A binder for this site has to cover a stretch of β-strands where greasy side chains lie among acidic and basic ones, so it must bury nonpolar surface while accommodating charges of both signs. The target is an SH3b domain-containing protein from Rhodobacterales, possibly just one domain of it, and the binder is an 80-residue helical miniprotein. Every structure and every judgment of binding here is a prediction, with nothing measured.

Target sequence: MNLFSQYLVLLGGLAVAALAPADAQAQAAEPWEAACIMRHLDPNGDGFLSIRSGPGSNHPEILRVRNGDSMPIDTRKCQGKWCFAESISKNGQRLNQTGWFHTGWCEMIP

Starting binder: NIIKIIKMIKVILDFPQALKNLENAYLFIREDHIEKGLKKGDPERLKKDLDKLDKWYEEMIKEIEQDFIDEMEKVLKEKN

Here is the predicted structure of the unmutated complex.
């Protein structure tokens, strides 16, 4: 009998309990399929989309994104048309900034 | 016509910038999918989602190329 079998049994028992309930169901039901790319904002008008501290225009703006910027969308973290970005690309650089944005202004990646 | 020439220069400069912006967004979203897919431990699904994204990227390049052609045609047809 090998030592790897003993370690795998202990880790497997804890890992199976941790992995089976939520993560497996989330992968089966809601794929990560959405993202937002800013392409058609009017540079002579507002020219930007606000990233806000909460879902809604009544929440403070914390960052602005412009044409060429992008955000992934987890459709499970949306309230109406407002979705939460766990990361943001701005000026070609990944930021450690999070926030809420209105998807109505997005060009959506299917 | 100097106004027409200025407009053409803008279209010519905007085209490579649009392609660069698309590439930046594509690479960023692709890396995000990889990170999330590795965390979920479903490589078959991750490959499927990346193939879909890669196909979308190829189609968007064609769209931006067509937009460039259309914008140049509009400028060339303007009467000033």
């Amino acid at each position: 009998m090998n030592l790897f079998s003993q370690y795998l049994v202990l880790l497997g028992g804890l890992a199976v309990a941790a992995l089976a309930p939520a993560d497996a169901q989330a992968q089966a039901a809601e794929p990560w399929e959405a993202a937002c790319i800013m392409r058609h904002l009017d540079p002579n008008g507002d020219g930007f989309l606000s990233i806000r501290s909460g879902p809604g225009s009544n929440h403070p703006e914390i960052l602005r994104v412009r044409n060429g910027d992008s955000m992934p969308i987890d459709t499970r973290k949306c309230q109406g048309k407002w979705c939460f970005a766990e990361s943001i690309s701005k000026n070609g650089q990944r930021l450690n900034q999070t926030g809420w944005f209105h998807t109505g202004w997005c060009e959506m990646i299917p | 016509n100097i106004i027409k020439i200025i407009k053409m220069i803008k279209v010519i400069l905007d085209f490579p910038q649009a392609l660069k912006n698309l590439e930046n967004a594509y690479l960023f979203i692709r890396e995000d999918h990889i990170e999330k897919g590795l965390k979920k431990g479903d490589p078959e699904r991750l490959k499927k989602d990346l193939d879909k994204l890669d196909k979308w990227y190829e189609e968007m390049i064609k769209e931006i190329e067509q937009d460039f052609i259309d914008e140049m045609e509009k400028v060339l047809k303007e009467k000033n």

At the start, the binder's first helix lies across the strands, with Ala25, Phe28 and Ile29 facing them. Its second helix brings Trp56 against the target's Ile37, Ile109 and Pro110. Each step edits the reference, meaning the best design so far, and is compared with it.

## Step 1: position 60

With Met60 to Lys, in the second helix, the design ranks higher. Methionine rests against the target's Arg39, whereas lysine forms a salt bridge with the target's Glu107. That pairing appears to outweigh both lysine's closeness to the positive Arg39 and a new encounter between two acids, binder Asp49 and target Glu33. Lys60 enters the reference.

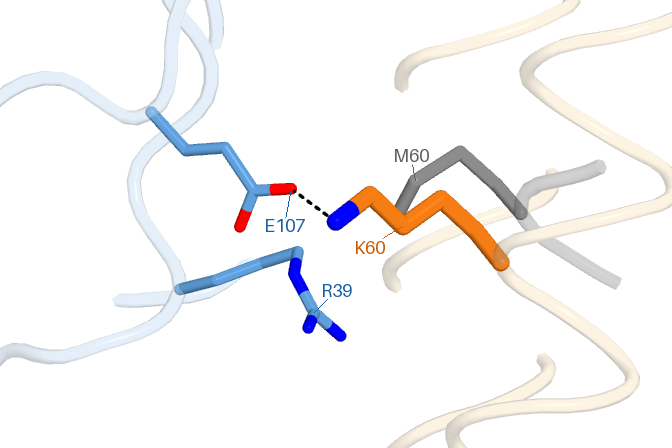
Met60 to Lys beside the target's Arg39 and Glu107, with the old side chain gray, the new one orange and target residues blue. Only one of the repeated predictions is pictured each time, with dashes for its possible hydrogen bonds; the text follows the consensus of the predictions, so the two can differ.

## Step 2: positions 18 and 45

Ala18 to Glu and Arg45 to Lys together rank higher. Neither old residue holds a lasting contact. Now Glu18, in the first helix, makes a salt bridge with the target's Arg39, and Lys45, in the second, meets the target's Glu30. Elsewhere, binder Lys40 loses a salt bridge to target Glu33, while binder Leu53 and Trp56 leave target Ile109 and Ile37, respectively. The new bridge is a plausible cause of the gain, but the edits cannot be separated. Both are kept.

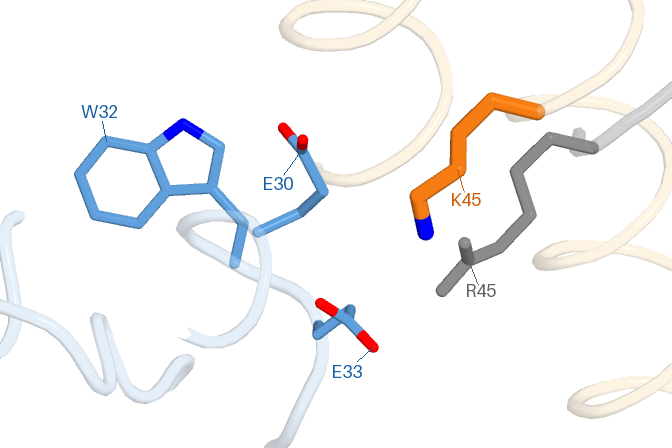
Arg45 to Lys, with the target's Glu30, Trp32 and Glu33.

## Step 3: positions 45 and 49

Lys45 to Asn with Asp49 to His leaves the ranking about level. Asparagine gives up the target's Glu30 and only grazes its Trp32, while histidine settles against target Trp32 and Glu33, more fully than aspartate did. A loss and a gain may cancel, or neither may matter much. The reference stands.

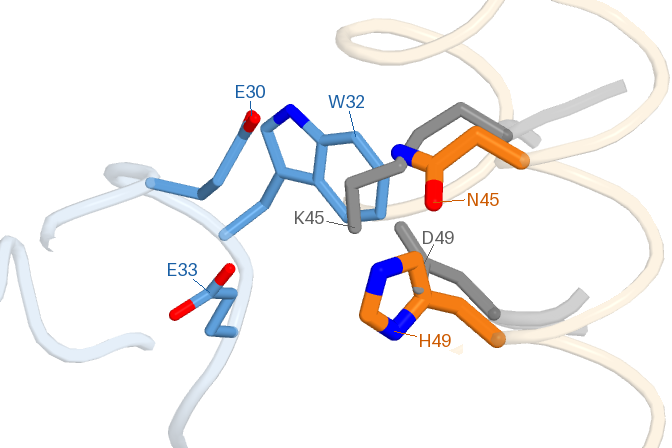
Lys45 to Asn and Asp49 to His near the target's Glu30, Trp32 and Glu33.

## Step 4: position 56

Trp56 to Phe ranks lower. The smaller ring still meets the target's Ile109 and Pro110 and even adds its Glu107, so the contacts alone do not explain the drop. Tryptophan's broader face may cover this nonpolar patch more completely, and it stays.

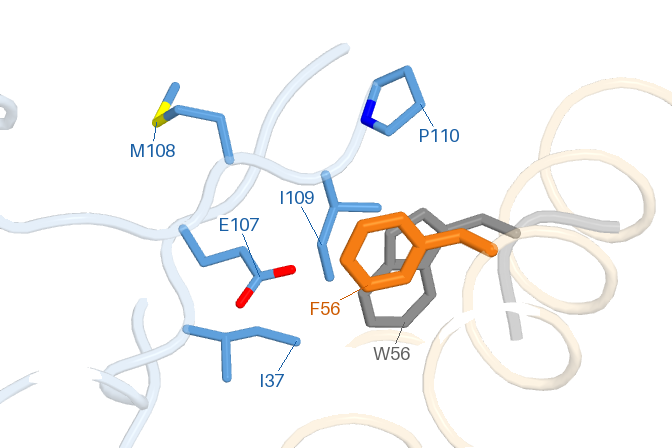
Trp56 to Phe, with the target's Glu107, Ile109 and Pro110.

## Step 5: position 28

Changing Phe28 to Leu gives a design that ranks lower. From the first helix, phenylalanine spans the target's Ser70, Pro72, Ser87, Ile88, Ser89 and Arg94. Leucine reaches only Ser89 and Gly92, which suggests that hydrophobicity is not enough without a wide, flat ring. A new salt bridge from binder Lys36 to target Glu86 does not make up the difference, and Phe28 remains.

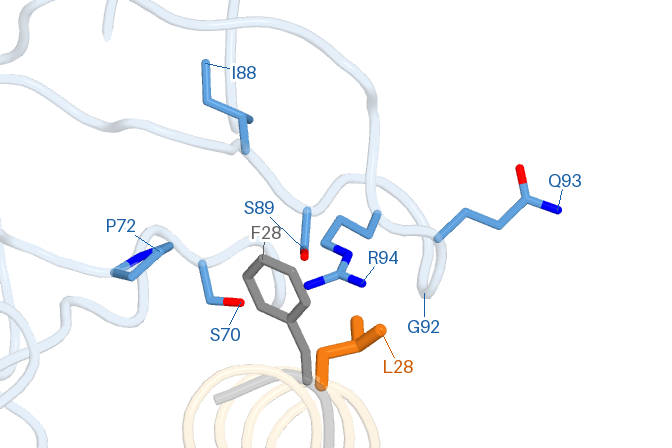
Phe28 to Leu among the target's Ser70, Pro72, Ile88, Ser89, Gly92 and Arg94.

## Step 6: position 49

Asp49 to Glu makes no real difference to the ranking. Aspartate only brushes the target's Glu33, and the longer glutamate brings its negative charge close to it. Any repulsion seems cheap, perhaps because water screens it. The edit is not adopted.

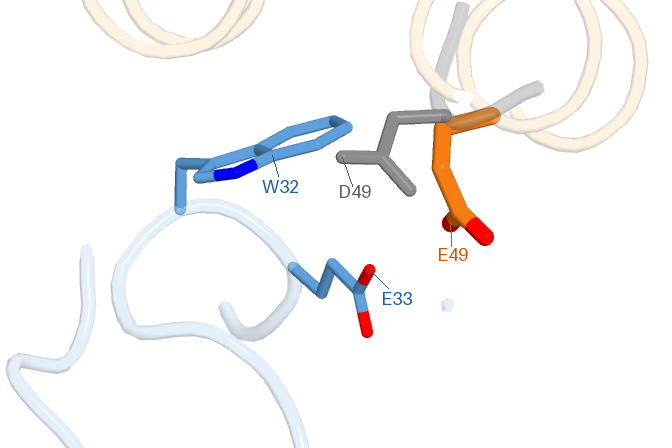
Asp49 to Glu beside the target's Trp32 and Glu33.

## Step 7: position 56

Trp56 to Val ranks far lower. The short, branched side chain keeps the target's Ile109 but loses Pro110, and binder Lys40 also loses a salt bridge to target Glu30. Valine costs more than phenylalanine did, consistent with a position that rewards a large covering surface. The reference keeps its tryptophan.

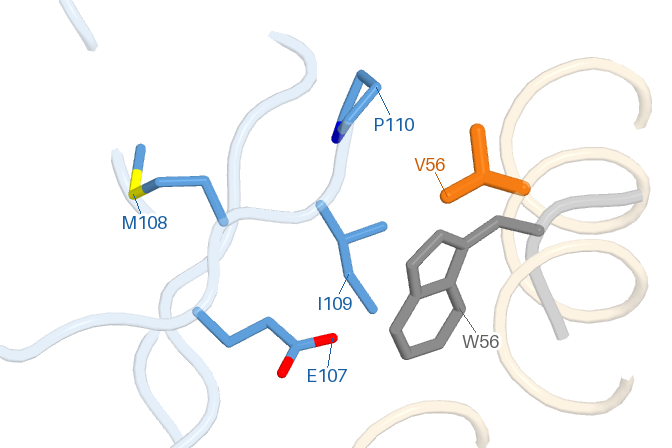
Trp56 to Val, with the target's Ile109 and Pro110.

## Step 8: position 33

The design carrying His33 to Arg ranks higher. Histidine, in the binder's first helix, lies against the target's Glu33. Arginine instead donates a hydrogen bond to the backbone of the target's Pro110. Its length and charged tip suit a backbone oxygen, and the bond probably secures the same end of the target that binder Trp56 covers. Arg33 joins the reference.

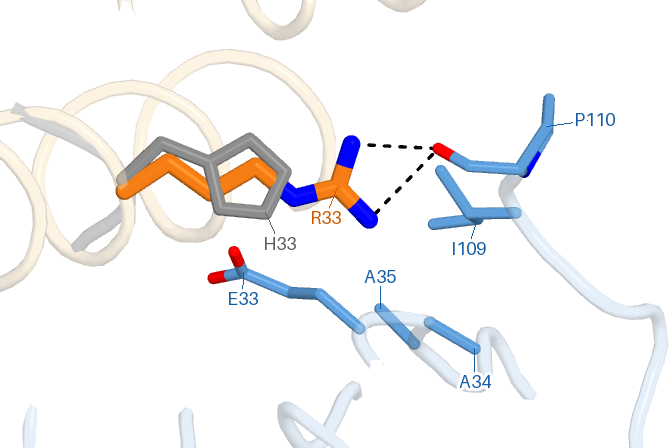
His33 to Arg near the target's Glu33, Ile109 and Pro110, with the old binder laid onto the new pose.

## Step 9: position 25

Ala25 to Asn ranks lower. Asparagine keeps alanine's contact with the target's Ile37 and adds hydrogen bonds to target Ser70 and the backbone of Gly68. However, binder Asn24 comes away from target Gly92, and binder Ile64 from target Arg39. The larger side chain may nudge the helix out of place, and burying an amide carries a cost in lost water that new bonds need not repay. Alanine is retained.

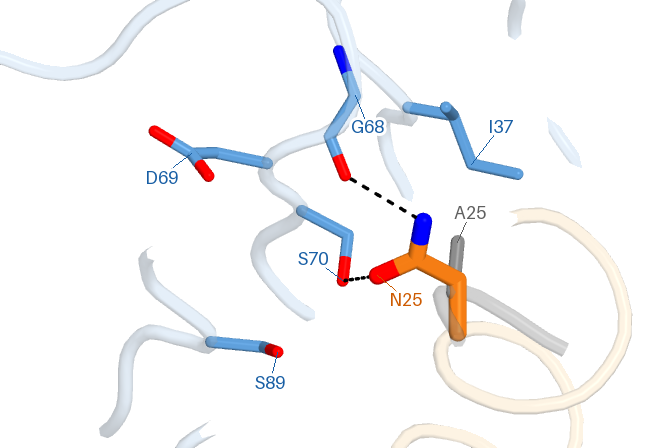
Ala25 to Asn, with the target's Ile37, Gly68 and Ser70.

## Step 10: position 29

After Ile29 to Phe, the design ranks lower. Isoleucine sits against the target's Ala35 and Pro72, and the ring extends this to Cys36, Ser70, Met71 and Ile109. Meanwhile binder Asp32 loses target Pro72 and binder Ile64 loses target Arg39, although binder Glu31 gains a salt bridge with target Arg94. Touching more residues need not mean fitting better, and the ring may crowd the interface. Ile29 stays.

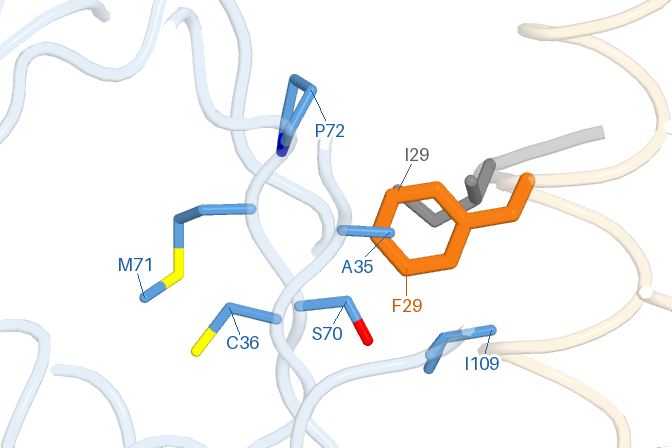
Ile29 to Phe among the target's Ala35, Cys36, Ser70, Met71, Pro72 and Ile109.

## Step 11: positions 33 and 34

Arg33 to Gln combined with Ile34 to Met ranks far lower. Glutamine loses the hydrogen bond to the target's Pro110 and finds no stable partner, and the binder shifts on the target. Position 34 stays clear of the target with either side chain. The lost bond is a likely contributor, but methionine could also alter the binder's own packing. Neither edit is kept.

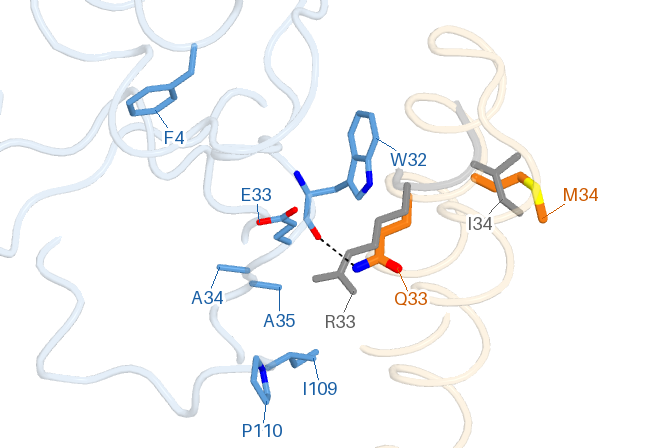
Arg33 to Gln and Ile34 to Met, with the target's Trp32, Glu33, Ile109 and Pro110.

## Step 12: position 49

Asp49 to Glu, now alongside Arg33, ranks about the same as the reference. Both acids sit near the like charge of the target's Glu33. Glutamate also leans against that residue and target Trp32, which binder Lys45 now touches too. These extra contacts seem to count for little, and Asp49 remains.

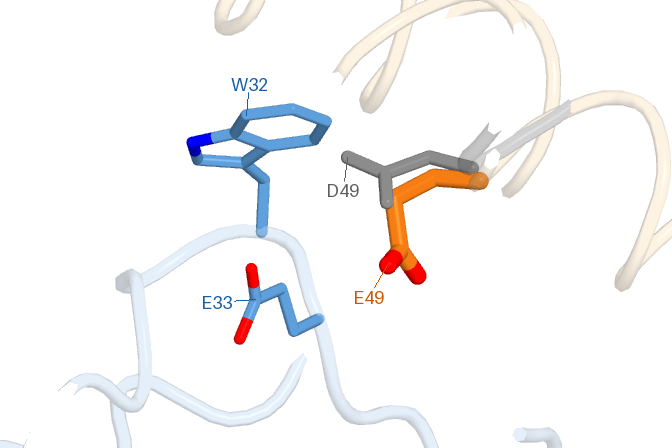
Asp49 to Glu, with the target's Trp32 and Glu33.

## Step 13: position 18

Glu18 to Trp ranks lower. Tryptophan lies against the target's Ile37 and Arg39 but gives up the salt bridge to that arginine. This single edit suggests that charge pairing is worth more here than added bulk, so glutamate stays.

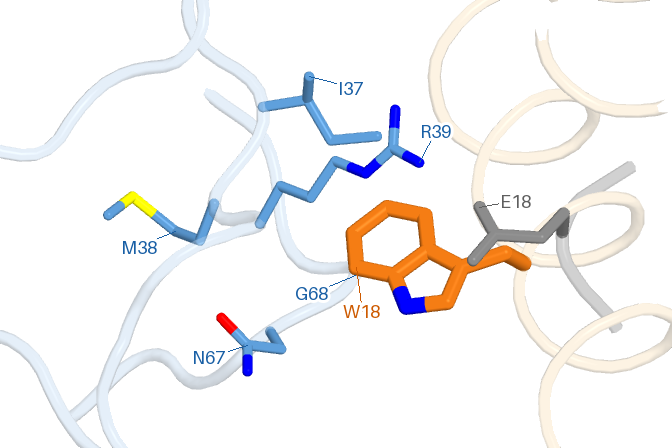
Glu18 to Trp beside the target's Ile37 and Arg39.

## Step 14: positions 33 and 45

Arg33 to Met and Lys45 to Arg produce a design that ranks far lower. Methionine cannot donate the hydrogen bond to the target's Pro110 and only skims target Trp32. Arg45 meets target Glu30 more firmly than lysine did. Binder Trp56 trades target Pro110 for Ile37, and gains by binder Asp49 and Leu53 bring no rescue. Losing hold of Pro110 is a plausible explanation, though the blame cannot be assigned to one edit. Both are dropped.

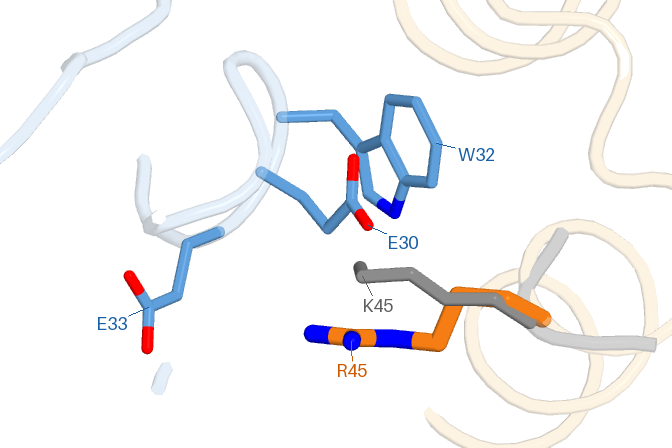
Lys45 to Arg near the target's Glu30, Trp32 and Glu33.

## Step 15: position 22

The ranking holds roughly steady with Leu22 to Ala. Either side chain, in the first helix, makes only glancing contact with the target's Ile37, so there seems little to lose. At target Arg39, a salt bridge from binder Glu63 appears as the contact from binder Ile64 disappears. The reference is unchanged.

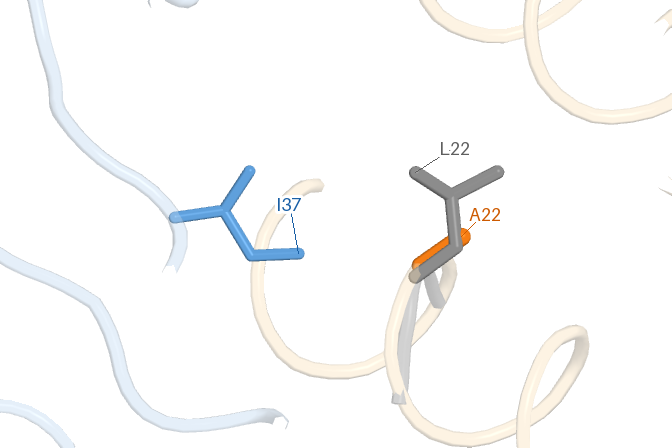
Leu22 to Ala, with the target's Ile37.

## Step 16: positions 28 and 33

Phe28 to Met together with Arg33 to His ranks far lower. Of the broad patch under phenylalanine, methionine retains only the target's Ser89. Histidine loses the bond to target Pro110 and just brushes target Trp32. Earlier single edits suggest that both changes hurt, although their shares are unknown. Neither is carried forward.

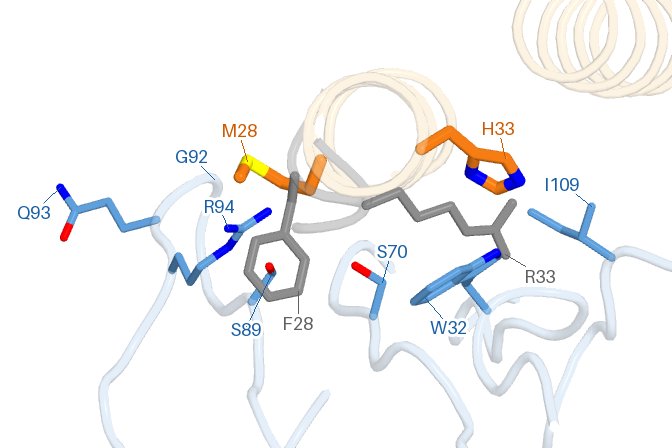
Phe28 to Met and Arg33 to His, with the target's Trp32, Ser70, Ser89, Arg94 and Ile109.

## What the target wants

The best design overall is the reference from step 8, carrying Ala18 to Glu, His33 to Arg, Arg45 to Lys and Met60 to Lys. It ranks far higher than the start, and its interface is predicted with confidence.

Final binder: NIIKIIKMIKVILDFPQELKNLENAYLFIREDRIEKGLKKGDPEKLKKDLDKLDKWYEEKIKEIEQDFIDEMEKVLKEKN

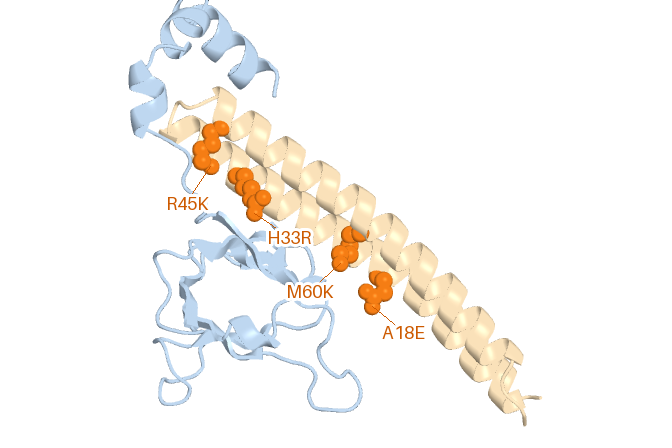
The final complex, with the target pale blue, the binder pale orange and the side chains that differ from the start as orange spheres.

The predictions favor large aromatic side chains at binder positions 28 and 56: phenylalanine across the target's Ser70, Pro72, Ser87 to Ser89 and Arg94, and tryptophan over its Ile109 and Pro110. They also favor keeping binder Ala25 small against target Ile37, and binder Ile29 moderate in size against target Ala35 and Pro72.

Around this core, they favor charged side chains with specific partners: binder Glu18 with target Arg39, binder Lys60 with target Glu107, and binder Arg33 with the backbone of target Pro110. Binder Glu35 also pairs with target Arg94, but its value is untested. Binder positions 22 and 49 appear tolerant of the substitutions tried.

The changes to avoid, on these predictions, are shrinking either aromatic, adding bulk at binder positions 25 or 29, and giving up Arg33 or Glu18, even when the replacement touches more of the target.